A methionine in a loop near the N terminus is the most distinctive residue of this site, a flexible, hydrophobic side chain lying beside strands that carry a tyrosine, an isoleucine and several acidic residues. The target is a Hedgehog/Intein (Hint) domain-containing protein from Alphaproteobacteria, and the sequence here may be just one domain of it.

Target: MKRSSRASMRHLGVLRGDGTLRCHDVVLGSARYEIDGYCTRPGEVIGSGEICMAPAELATAVGRRDLELTTEDGRVLALRFSGSRFDSRASTAHADILAGLPAEDEWRR

The binder is a 63-residue minibinder with four helices, starting as: QYLSEEEIEEFEERLAQYGKEGRAAFHYLTMKDQKMLKQFKEFLEKNSGDFQELFNKFLEENQ

Nothing has been tested at the bench, so every structure and every effect on binding is a model's prediction.

At the start, the binder's helix 2 lies across the target's strands, with K20, R23, A24, H27 and Y28 facing them. Helix 4 follows the target loop from R6 to M9, and helix 1 meets a second target loop at G83 and S84. Each mutant is built on the running best and compared with it.

The first mutant, E13I/K20T/E21D, ranks worse. No reliable pose emerges, so only the old contacts offer clues. Binder E13 in helix 1 hydrogen bonds to target S84, which an isoleucine side chain cannot do. In helix 2, K20 forms a salt bridge with target D36, and E21 only grazes target M9 and Y38. Trading the long, positive lysine for a short, neutral threonine is a plausible cost, but the edits cannot be separated.

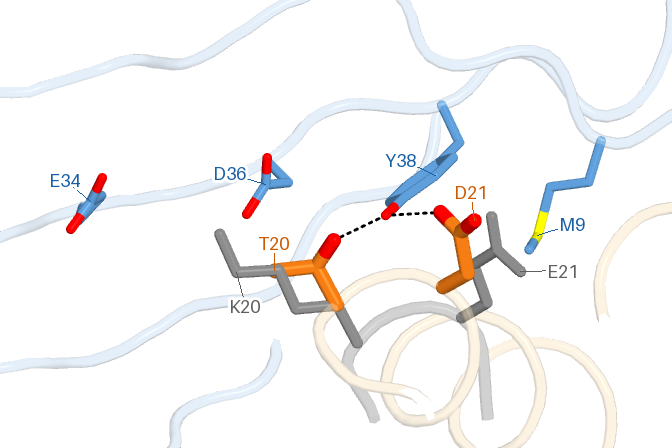
K20T and E21D near target M9, E34, D36 and Y38, with old side chains in gray, new ones in orange and target residues in blue. The close-ups each come from a single predicted structure, whose polar contacts are dashed; the text follows the consensus of the predictions, so the two can differ.

With R23L/A24T/Y28L, predicted affinity decreases sharply. All three edits sit on the contact face of helix 2, where R23 rests against target H94, A24 against M9 and Y38, and Y28 against T40 and I46. The mutant's placement is too uncertain to read new contacts. Leucine lacks both the reach of arginine and the broad ring of tyrosine, and threonine brings a hydroxyl into mostly nonpolar surroundings, so any of them could contribute.

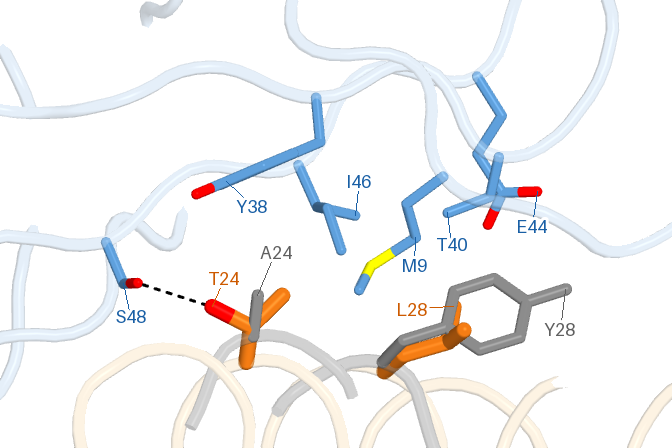
A24T and Y28L with target M9, Y38, T40, E44, I46 and S48.

A24I ranks better and becomes the running best. Alanine reaches only target M9 and Y38, whereas isoleucine keeps those contacts and extends to I46 and G47. The likely explanation is that the methyl group leaves room in this hydrophobic patch, and a larger nonpolar side chain fills it. Glycine has no side chain, so target G47 may help provide that space.

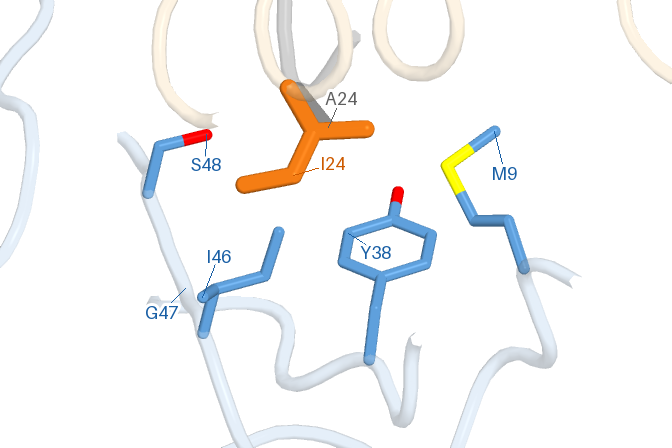
A24I among target M9, Y38, I46, G47 and S48.

H27N brings a large decrease in predicted affinity. One turn along helix 2 from I24, the histidine lies against target D96 and hydrogen bonds to the backbone of target I97. With asparagine, the binder has no dependable pose. An amide can also form hydrogen bonds, so polarity alone seems insufficient: the reach and flat shape of the imidazole ring probably let it pack and bond at once.

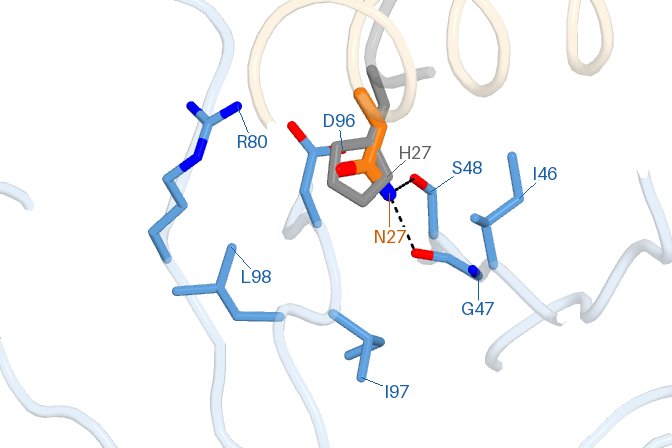
H27N beside target I46, R80, D96, I97 and L98.

K38A leaves predicted affinity essentially unchanged, and the running best stays. This binder position is in helix 3, and neither lysine nor alanine makes a lasting contact with the target. That fits a side chain with little part in recognition.

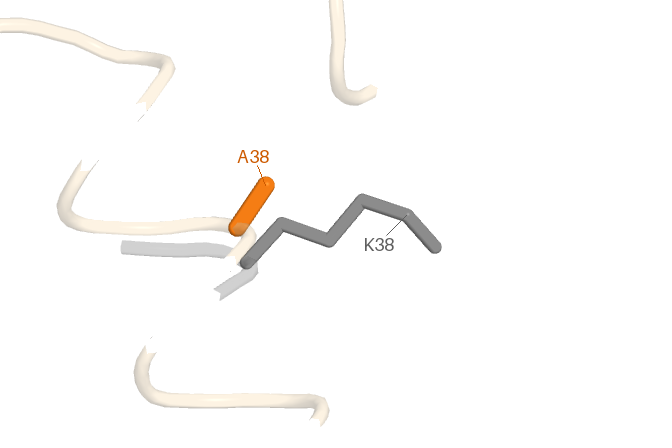
K38A on the binder, with no target residue near enough to draw.

L59D ranks about level with the running best and is not kept. In helix 4, leucine packs against target A7, while aspartate instead hydrogen bonds to target S8. Elsewhere, binder Y28 gains a hydrogen bond to target R41, and binder N56 loses its bond to the backbone of target M9. Gains and losses may cancel, and this stretch of loop appears to accept either a nonpolar or a polar partner.

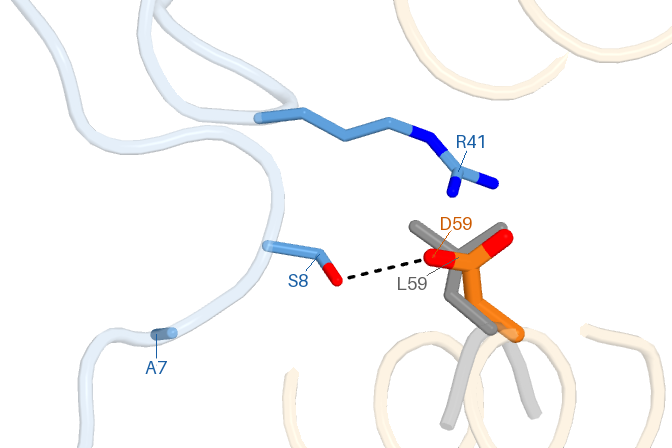
L59D with target A7, S8 and R41.

E12K/H27S/T30V ranks far worse. Before the edits, binder E12 hydrogen bonds to the backbone of target G83 while sitting near the like charge of target D96, and T30 just brushes target R80. Lysine might be expected to relieve that repulsion, but no trustworthy pose remains to show it. Serine removes the ring at position 27, which could be enough given H27N, so little can be concluded about the other edits.

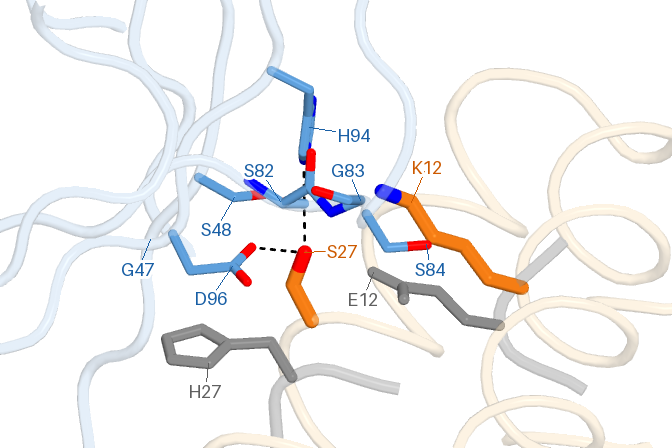
E12K and H27S near target S82, G83, S84, H94 and D96.

Predicted affinity also decreases steeply for E9F/E12R/I24L. Binder E9 has no persistent contact in the running best, but E12 bonds to the target's G83 backbone and I24 fills the patch around target M9, Y38, I46 and G47. The new arrangement is unresolved. Arginine cannot accept a hydrogen bond as glutamate does, and leucine branches farther from the backbone than isoleucine, so it may fit differently. Neither these edits nor the bulky phenylalanine can be singled out.

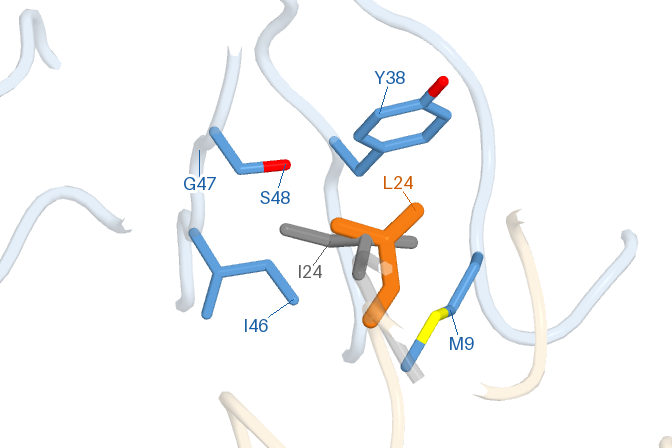
I24L among target M9, Y38, I46, G47 and S48.

The mutant E21L/H27T/N56F ranks much worse, again without a credible pose. Binder E21 has no regular partner to lose. N56 in helix 4, however, packs on target S8 and hydrogen bonds to the M9 backbone, a bond that phenylalanine's side chain cannot make. Since that bond also disappears in L59D without a net penalty, suspicion falls more on H27T, another small polar substitute that probably cannot do the histidine's job at target D96 and I97.

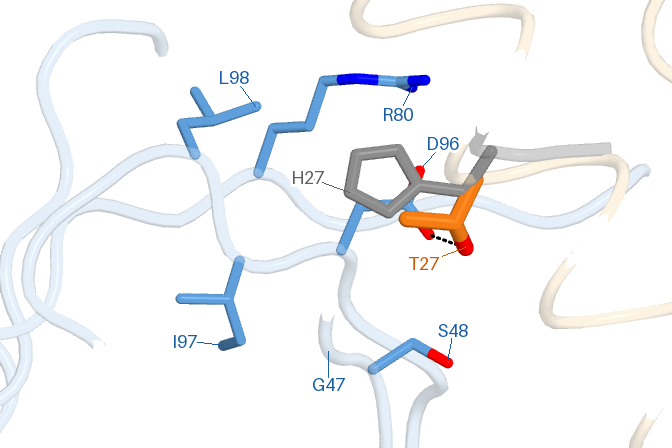
H27T beside target G47, S48, R80, D96, I97 and L98.

For D33P/S48E/Q52M, predicted affinity increases, and all three edits are carried forward. Binder positions 33 and 48 lie in loops and make no stable contact before or after. In helix 4, Q52 gives up a hydrogen bond to the backbone of target M9, and the new methionine only skims that residue. These contacts do not explain the gain. Proline might stiffen the loop after helix 2, but no edit can take the credit alone.

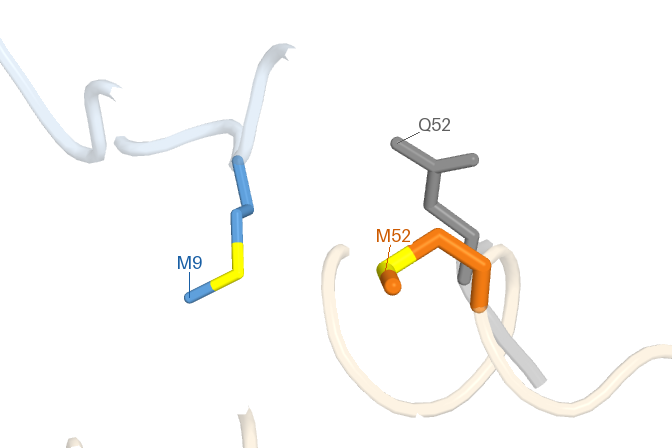
Q52M next to target M9.

I24D/M31F/E60I ranks far below the new running best. Binder I24 occupies the hydrophobic patch, M31 at the end of helix 2 leans on target I46, and E60 in helix 4 forms a salt bridge with target R6. The mutant cannot be placed with confidence. Burying an aspartate where isoleucine helped is the most obvious suspect, because a charge is costly to strip of water. Crowding by phenylalanine or loss of the salt bridge could add to it.

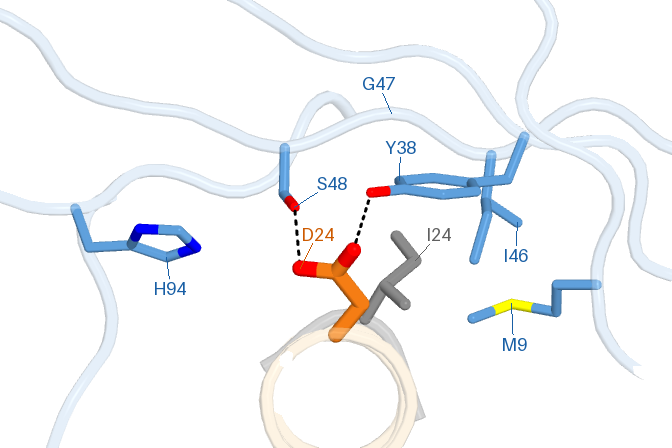
I24D with target M9, Y38, I46, G47, S48 and H94.

T30S/K32Q/K38A ranks better and takes over as the running best. Binder T30 has only a faint contact with target R80, and K32, in the loop after helix 2, forms a salt bridge with target E44 but also lies near the positive R41. None of the new side chains holds a steady contact. Removing the repulsion from R41 may be worth more than the lost bridge. K38A made no difference alone earlier, which points toward positions 30 and 32 without distinguishing them.

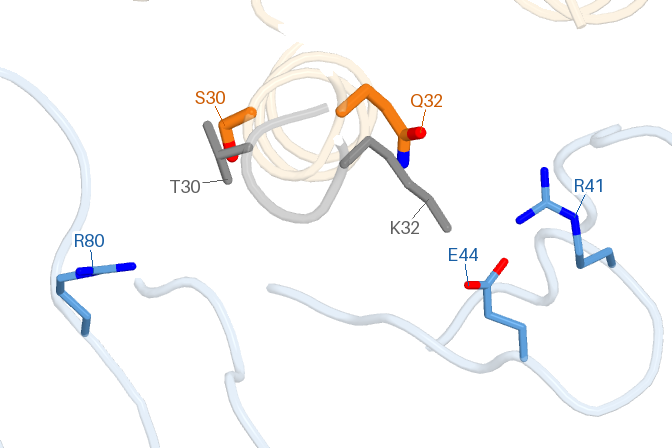
K32Q and T30S near target R41, E44 and R80.

With E60Q, predicted affinity holds about steady, and the edit is dropped. In the current running best, binder E60 no longer forms its salt bridge and only brushes target R6 and A7. Glutamine touches them just as lightly, along with S8. The negative charge therefore seems dispensable in this design.

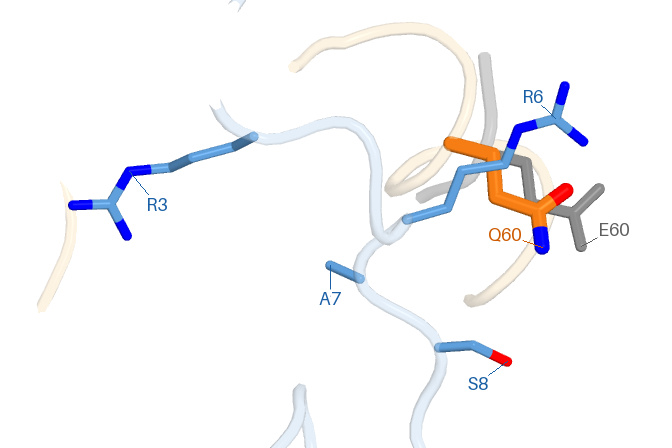
E60Q alongside target R3, R6, A7 and S8.

E13K ranks neither better nor worse, so glutamate stays. By now this helix 1 residue makes only glancing contact with target S84 and R85, and lysine has no consistent contact at all. Tolerance of a full charge reversal suggests a position at the edge of the interface.

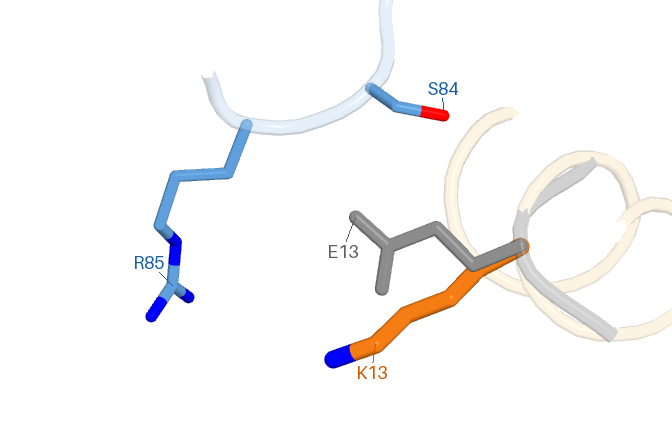
E13K near target S84 and R85.

Predicted affinity decreases with E13K/Q39L/F43L. Binder K13 now sits close to the like charge of target R85, while positions 39 and 43 in helix 3 stay clear of the target. Elsewhere, binder Y28 loses its packing on target M9 and T40, and N56 loses its backbone bond to M9. New contacts, from binder E21 to target M9, H27 to I46 and S30 to R80, evidently do not compensate. As E13K alone was neutral, the helix 3 edits may be shifting how the binder presents its contact face, though the repulsion could contribute.

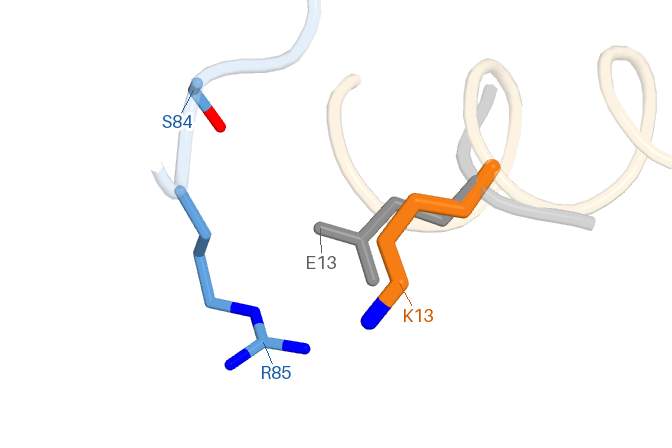
E13K and target residues S84 and R85.

I8K/Q39L/F43L ranks far worse. None of these binder positions, in helices 1 and 3, has a sustained target contact before or after, yet the interface rearranges. Binder Y28 leaves target M9, M31 leaves target I46, and N56 again loses its backbone bond. Meanwhile binder I24 gains target S48, H27 gains I46, and S30 hydrogen bonds to R80. The partly repeated pattern suggests an indirect effect of Q39L/F43L, and putting a charge in place of the hydrophobic I8 may disturb the helical bundle further.

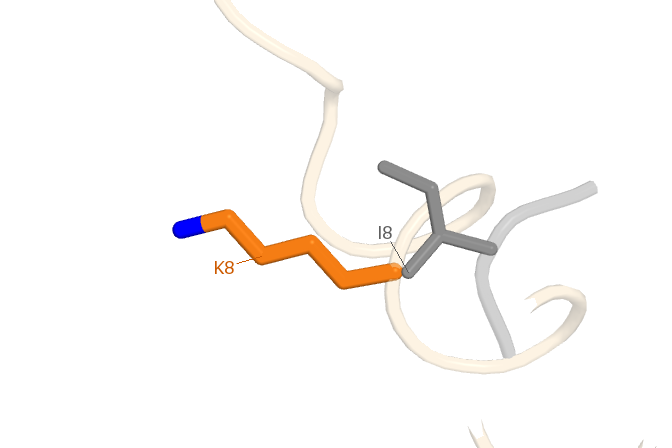
I8K on the binder, with no target residue within drawing range.

The best design overall is A24I/T30S/K32Q/D33P/K38A/S48E/Q52M, which ranks far better than the start and has a confidently predicted interface.

Final design: QYLSEEEIEEFEERLAQYGKEGRIAFHYLSMQPQKMLAQFKEFLEKNEGDFMELFNKFLEENQ

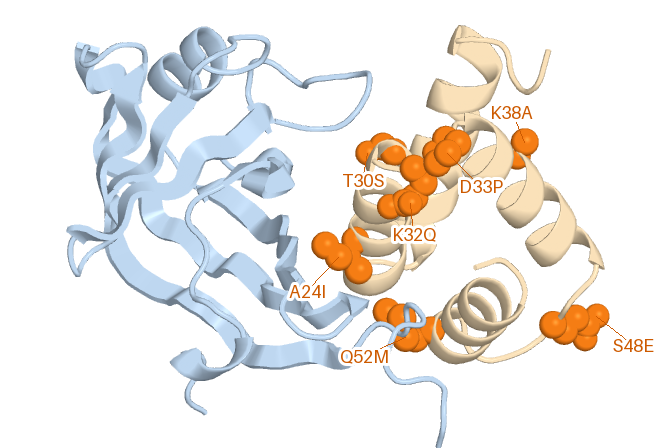
The whole final complex, with the target in pale blue, the binder in pale orange and side chains that differ from the start as orange spheres.

For this target, the predictions favor an interface centered on helix 2, with isoleucine at binder position 24 filling the patch of target M9, Y38, I46 and G47, and histidine at 27 meeting target D96 and the I97 backbone. These have the clearest support from single edits. Around them, the favored design keeps a positive K20 against target E34 and D36, a long R23 on H94, an aromatic Y28 over M9, T40 and I46, and a nonpolar M31 on I46. Binder F55, N56, L59 and Q63 line the target's R6 to M9 loop with packing and backbone hydrogen bonds, while binder E9 and E12 meet target S84 and G83. Binder positions 13, 38, 59 and 60 each tolerate the change tried singly.

The predictions argue against small polar replacements for H27. More tentatively, because the edits came in groups, they disfavor a charge at binder position 24, a lysine near target R41, the loss of K20 or E12, and changes among I8, Q39 and F43, which may shape the interface without touching the target.